# Tuning a minibinder against the E6 protein of human papillomavirus type 41

A tyrosine in a cysteine-bearing loop marks one end of this binding site on protein E6 of human papillomavirus type 41. Beside it runs a helix that mixes nonpolar side chains with arginines.

Target sequence: MASTSGVGSVGPASCCETQKPHTIRELCLAQQITYPCIQLCCHYCYKILSVLDIYAFDQSCLYLSWGEGGPTGICSQCTRVLARLEFTARHEVSCAASRLPHFIGQSLSDLEVRCVRCLALLQSVEKDYILREDLSVHRIGGIWRGTCVRCMVGLY

Starting minibinder, 76 residues: MSLEEMIRRYLRRLRRFRREKGLMGEEEADREFIEITKMLFRIMLASPEMRAEFIREFGLSEEQFYNIAKRILSMN

The predicted pose of the binder on its target:
Amino acid sequence: MASTSGVGSVGPASCCETQKPHTIRELCLAQQITYPCIQLCCHYCYKILSVLDIYAFDQSCLYLSWGEGGPTGICSQCTRVLARLEFTARHEVSCAASRLPHFIGQSLSDLEVRCVRCLALLQSVEKDYILREDLSVHRIGGIWRGTCVRCMVGLY
Amino acid sequence: MSLEEMIRRYLRRLRRFRREKGLMGEEEADREFIEITKMLFRIMLASPEMRAEFIREFGLSEEQFYNIAKRILSMN
Repeated sequence: MASTSGVGSVGPASCCETQKPHTIRELCLAQQITYPCIQLCCHYCYKILSVLDIYAFDQSCLYLSWGEGGPTGICSQCTRVLARLEFTARHEVSCAASRLPHFIGQSLSDLEVRCVRCLALLQSVEKDYILREDLSVHRIGGIWRGTCVRCMVGLY
Repeated sequence: MSLEEMIRRYLRRLRRFRREKGLMGEEEADREFIEITKMLFRIMLASPEMRAEFIREFGLSEEQFYNIAKRILSMN
């Protein structure tokens, strides 16, 4: 993840490179709009993102799509669809969480992992639960994922 | 056997083939993802039962489903 505040241009004439905001928070700052009070369409289903969609988009570290019509984000429903499509298309292996060190030399506790269903970053308590119950983790396109508590219980 | 399971089996064979032929670049992997995703939506457009199950699972409206399908099928 590149930090827009920490990434400046490397030359005096190019110190202000045209830099499109990556997150909705950055977009709001650039447009002088109070986050999250921006009207933004979903790239895939075209609905206007709700306040919850806006928070979830940024929390999942998804990036805005910039096209001729300007920026679009992704609503939470489409995020879950995309996660399922990625699983279907790029699933490589599933194993019990205790087996993860055999693949990468790290335990789940030490790894930044996203939810396989909603892409939210797993909190440490969620990773601890997965390890304690030895639940499955999945390698998808070379990236390891687990299931967050909300998706385990069907709350999304 | 569900459609998702059939696609997953196909993908596992394809990945074994890729491994035997050498490394696949990120652009090639992205194209593979796009092509497989398009295939899934074409099948759902042709199968009312699978389409309805997909819509219900993700809490979509029919309009949302067709907008998603249109976007996916137009990708290159």

Binder helix 4 meets that tyrosine, target Y44, while binder helices 1 to 3 cover the target helix between R80 and R90. All structures and affinity changes here are computed rather than measured, with each outcome reflecting how a structure predictor rates that variant's interface. Each candidate is made from the current lead, initially the starting design, and compared with it.

## Q64V

Q64V is expected to reduce affinity sharply. In binder helix 4, Q64 rests against target C45 and hydrogen-bonds to target Q77. Valine's short, nonpolar side chain cannot make that bond, which may be why no reliable complex is predicted.

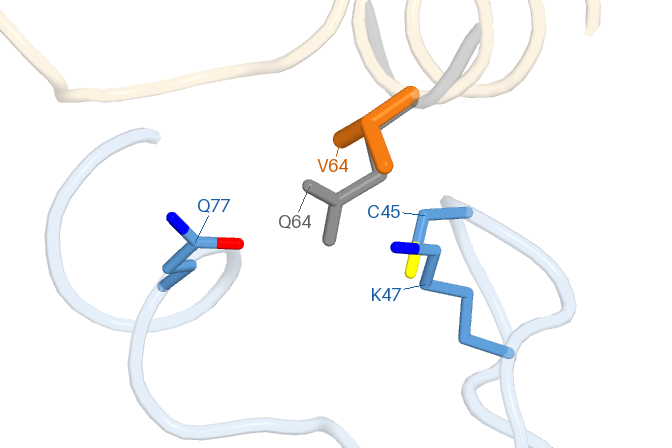
Q64V with target C45, K47 and Q77; close-ups show the old side chain in gray, the new one in orange and target residues in blue. Dashes in these pictures mark polar contacts in a single prediction; some don't hold up in repeat predictions, and the text doesn't count them.

## F33S

With F33S, predicted affinity falls steeply. The ring in binder helix 2 spans target L85, E86, A89 and R90. Serine probably leaves much of that surface uncovered, and the binder's placement becomes uncertain.

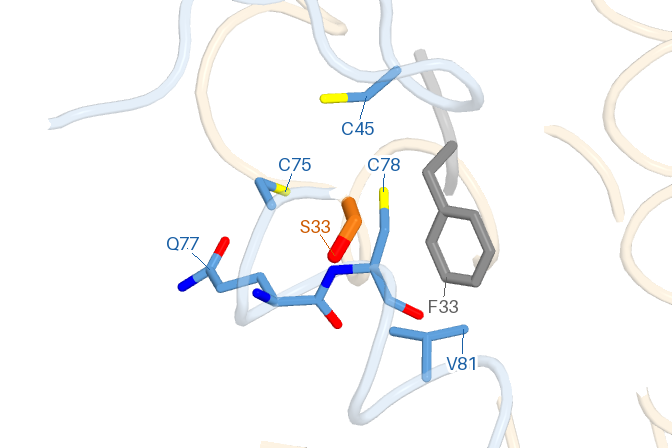
F33S, with the old binder overlaid on the new pose, and target C45, C75, Q77, C78 and V81.

## R71K

R71K brings a large predicted loss of affinity. R71, in binder helix 4, lies against target H43 and Y44 and hydrogen-bonds to the H43 backbone. Lysine gives no dependable docking, suggesting that positive charge alone does not replace these contacts.

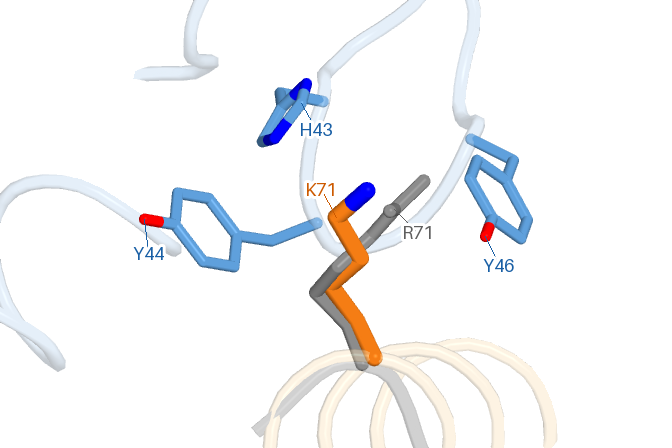
R71K beside target H43, Y44 and Y46.

## E5R/R71T

Together, E5R/R71T are expected to reduce affinity greatly, and the binding geometry is unresolved. E5 in binder helix 1 has no stable target contact, so suspicion falls on losing R71's hold on the target loop, although neither mutation is isolated.

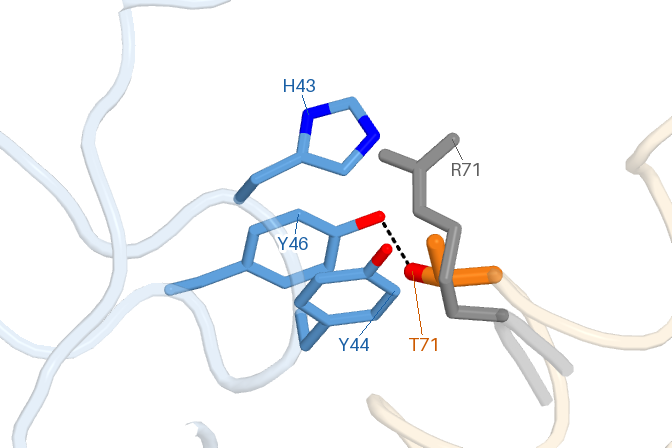
R71T with target H43, Y44 and Y46.

## E4R/R15E

E4R/R15E leaves predicted affinity about level. In binder helix 1, position 4 loses its salt bridge to target R84. Position 15 gives up target R90 and a hydrogen bond to the A89 backbone, and only brushes H91 and E92. The original contacts seem dispensable.

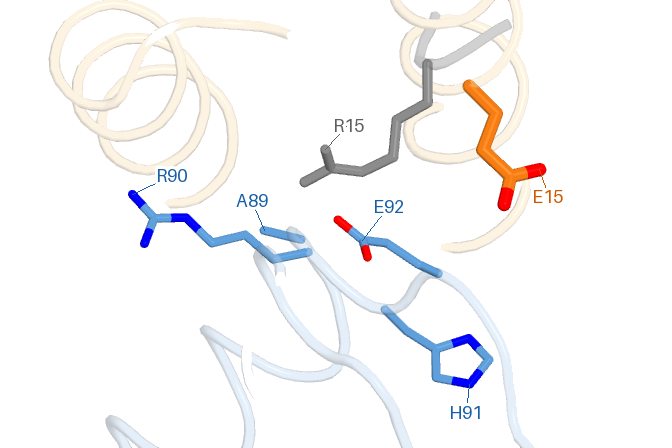
R15E with target A89, R90, H91 and E92.

## R71Y

Much weaker binding is predicted for R71Y. The rigid ring may fit poorly where arginine meets target H43 and Y44, but the modelled complex is too uncertain to confirm this.

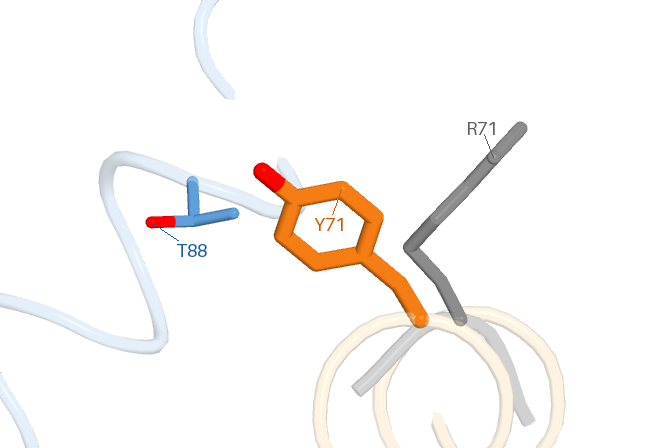
R71Y and target T88, with the old binder overlaid on the new pose.

## E57D

E57D is expected to reduce affinity. The shorter acid in binder helix 3 keeps the salt bridge to target R84, but binder R15, I36 and T37 lose their packing against target R90, A89 and L85, respectively. Holding the bridge with less reach may strain the fit elsewhere.

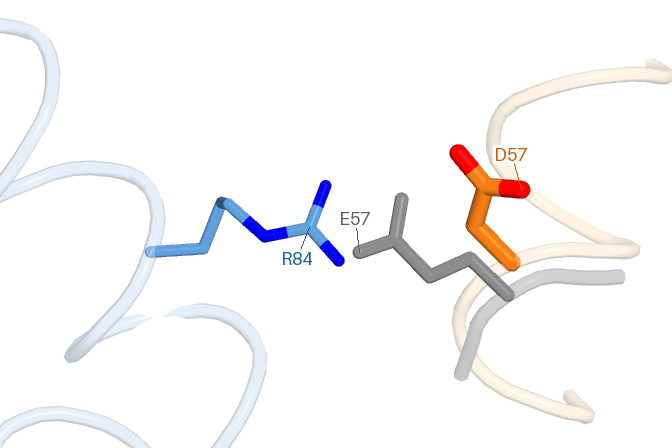
E57D beside target R84.

## R15K/A29K

R15K/A29K is expected to enhance affinity greatly and becomes the current lead. Binder position 15 trades its contacts with target A89 and R90 for a light touch on H91. In binder helix 2, position 29 loses its backbone hydrogen bond to target R90 and merely grazes it. These contacts do not explain the gain, and neither mutation can be credited alone.

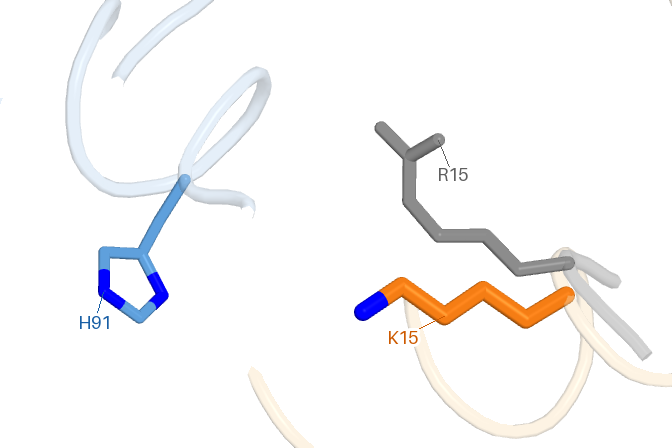
R15K and target H91, with the old binder overlaid on the new pose.

## I7N

Predicted affinity hardly moves with I7N, so the current lead stays. The binder shifts, and position 7 in helix 1 exchanges packing against target T88 for a hydrogen bond to R114. New contacts with target L111 and E112 may offset those lost at T88 and Y44.

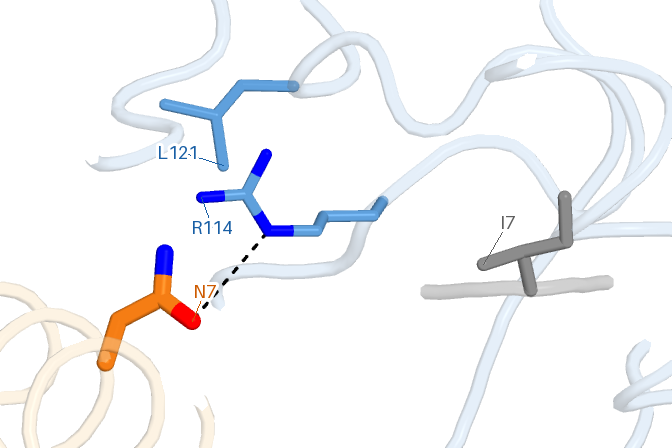
I7N with target R114 and L121, the old binder overlaid on the new pose.

## F33Y

F33Y enhances predicted affinity and is carried forward. Tyrosine preserves the ring's contacts with target L85, A89 and R90, though not E86. Its hydroxyl may suit the polar rim of this patch, but no new hydrogen bond appears at this stage.

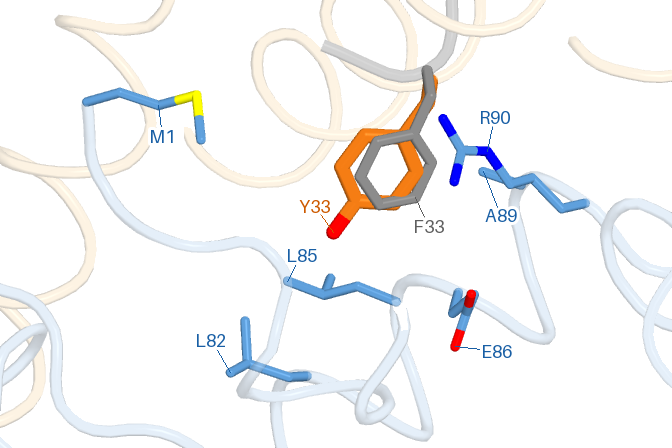
F33Y among target L82, L85, E86, A89 and R90.

## L11S

L11S makes little difference to expected affinity and is set aside. In the current lead, L11 of helix 1 no longer contacts the target consistently, and serine only skims target T88. There is apparently little to lose here.

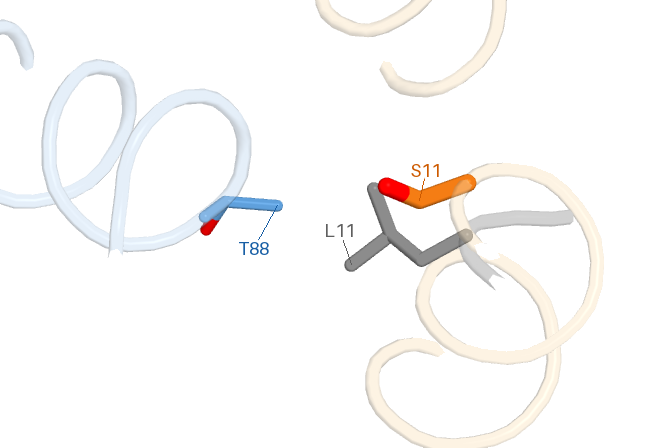
L11S beside target T88.

## I7T/F58Q

For I7T/F58Q, a steep drop in affinity is predicted, with no trustworthy docking. Binder I7 has no regular target contact by now, whereas F58 in helix 3 covers target R80, V81 and R84. Losing that ring is the likelier cause, though it is not tested alone.

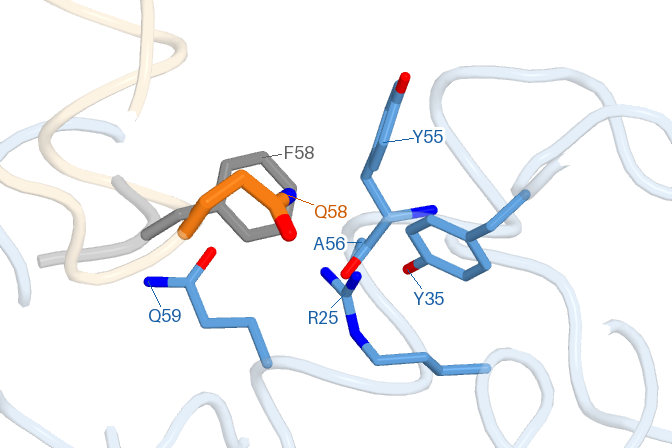
F58Q with target R25, Y35, Y55, A56 and Q59, the old binder overlaid on the new pose.

## Q64T

Q64T is roughly neutral for predicted affinity and is not kept. Threonine replaces the contacts to target C45 and Q77 with a hydrogen bond to K47, while binder helix 1 gains contacts and helices 2 and 4 lose some. The contrast with similarly shaped valine suggests that polarity matters, although valine is tested on an earlier lead.

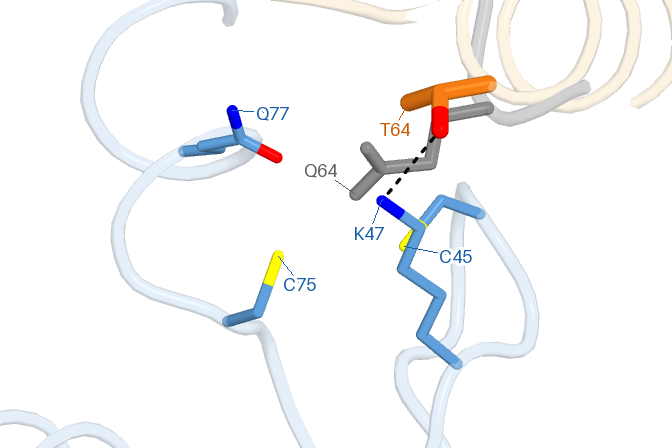
Q64T with target C45, K47, C75 and Q77.

## T37V

T37V is expected to enhance affinity slightly and joins the current lead. Both residues touch target L85 from binder helix 2. Replacing a hydroxyl with a methyl plausibly makes a better partner for leucine.

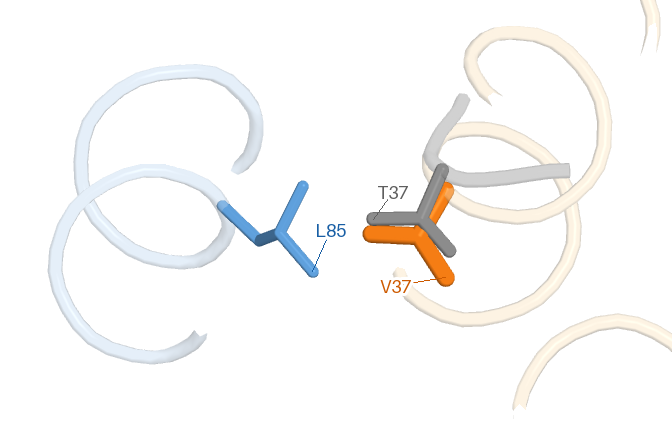
T37V beside target L85.

## K21Q/G22R

With K21Q/G22R, predicted affinity rises, and both mutations are retained. The binder shifts, bringing these previously unengaged helix 1 positions to the target. Q21 meets target R90 and hydrogen-bonds to the H91 backbone, while R22 lies against target E92, though near the like-charged R139. Binder L14 and F17 also reach target A89 as binder I36 leaves it. The wider footprint may explain the pair's gain.

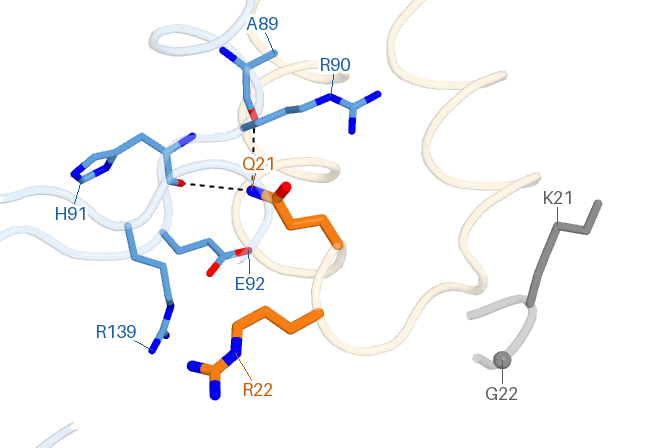
K21Q/G22R with target A89 to E92 and R139, the old binder overlaid on the new pose.

## R71S

R71S leaves expected affinity essentially unchanged and is not adopted. Serine gives up target H43 but still touches Y44, hydrogen-bonding to its backbone and to Y46. These bonds may compensate, or the current lead may tolerate changes here better than the starting design does.

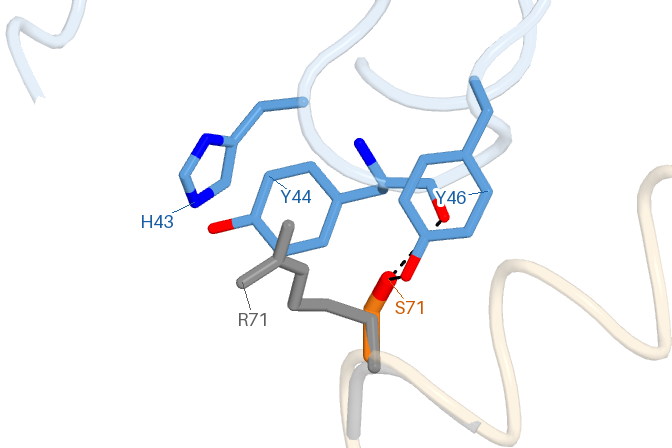
R71S with target H43, Y44 and Y46.

## F58W/G59D

F58W/G59D is predicted to bind about as well as the current lead, which stays. Tryptophan covers the same target R80, V81 and R84, and binder loop position 59 keeps its backbone hydrogen bond to target Q77. Binder V37 and F41 lose target L85, with no evident net cost.

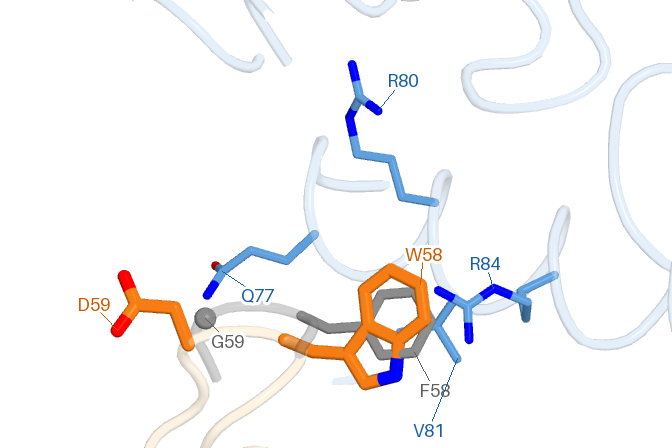
F58W/G59D with target Q77, R80, V81 and R84.

## R18T/Q64H

R18T/Q64H is expected to reduce affinity severely, leaving the binder without a reliable placement. R18 in binder helix 1 hydrogen-bonds to target H91 and the T88 backbone, and binder Q64 bonds to target Q77. Threonine's shorter reach, histidine's different geometry or both could be responsible.

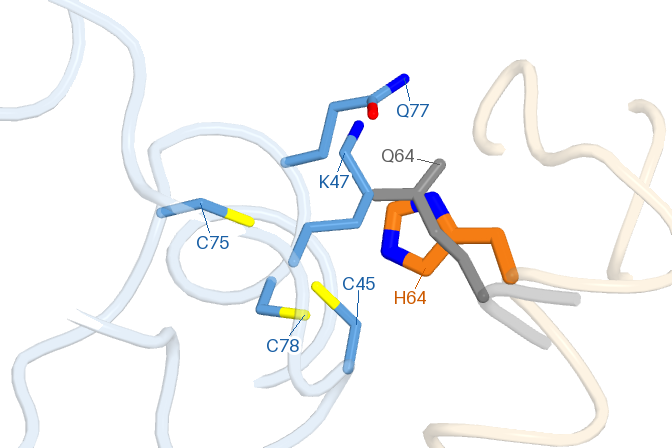
Q64H with target C45, K47, C75, Q77 and C78.

## E57V

E57V causes a large fall in predicted affinity, and no convincing complex emerges. Valine cannot form the salt bridge to target R84. Taken with E57D, this suggests that both charge and reach matter.

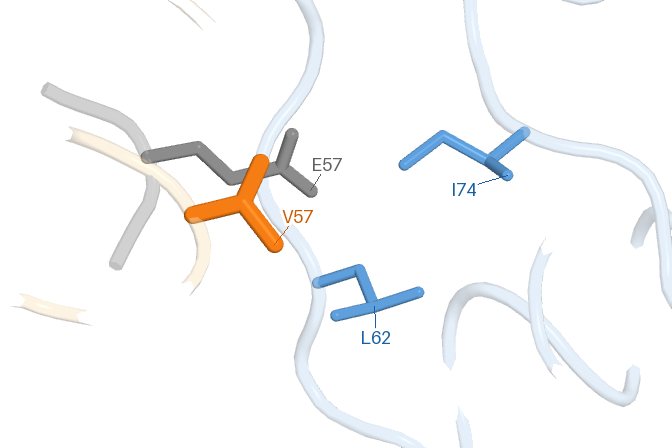
E57V with target L62 and I74, the old binder overlaid on the new pose.

## The final design

The best design carries R15K/K21Q/G22R/A29K/F33Y/T37V and is expected to bind far more strongly than the starting one.

Final sequence: MSLEEMIRRYLRRLKRFRREQRLMGEEEKDREYIEIVKMLFRIMLASPEMRAEFIREFGLSEEQFYNIAKRILSMN

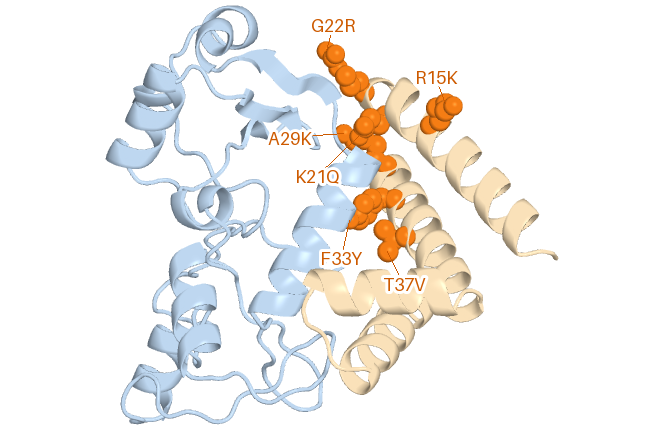
The final complex, with the target pale blue, the binder pale orange and side chains that differ from the start as orange spheres.

## What this target wants from a binder

Along the target helix, the predictions favor aromatic rings at binder positions 33 and 58. Tyrosine is preferred at 33, where in the final design it also hydrogen-bonds to the target E86 backbone. Binder 57 is best as glutamate, facing target R84, and valine at binder 37 has a slight edge against target L85.

At the target's Y44 loop, the predictions favor well-placed hydrogen bonds: glutamine or threonine at binder 64, and arginine or, in the final background, serine at 71. Around target R90 to E92, they favor the binder pairs K15/K29 and Q21/R22, each assessed only as a pair.

The modelled losses argue against serine at binder 33, a shorter or uncharged residue at 57, valine at 64, and lysine or tyrosine at 71, as well as the pairs E5R/R71T, I7T/F58Q and R18T/Q64H. Keeping a side chain's charge does not guarantee keeping its predicted affinity.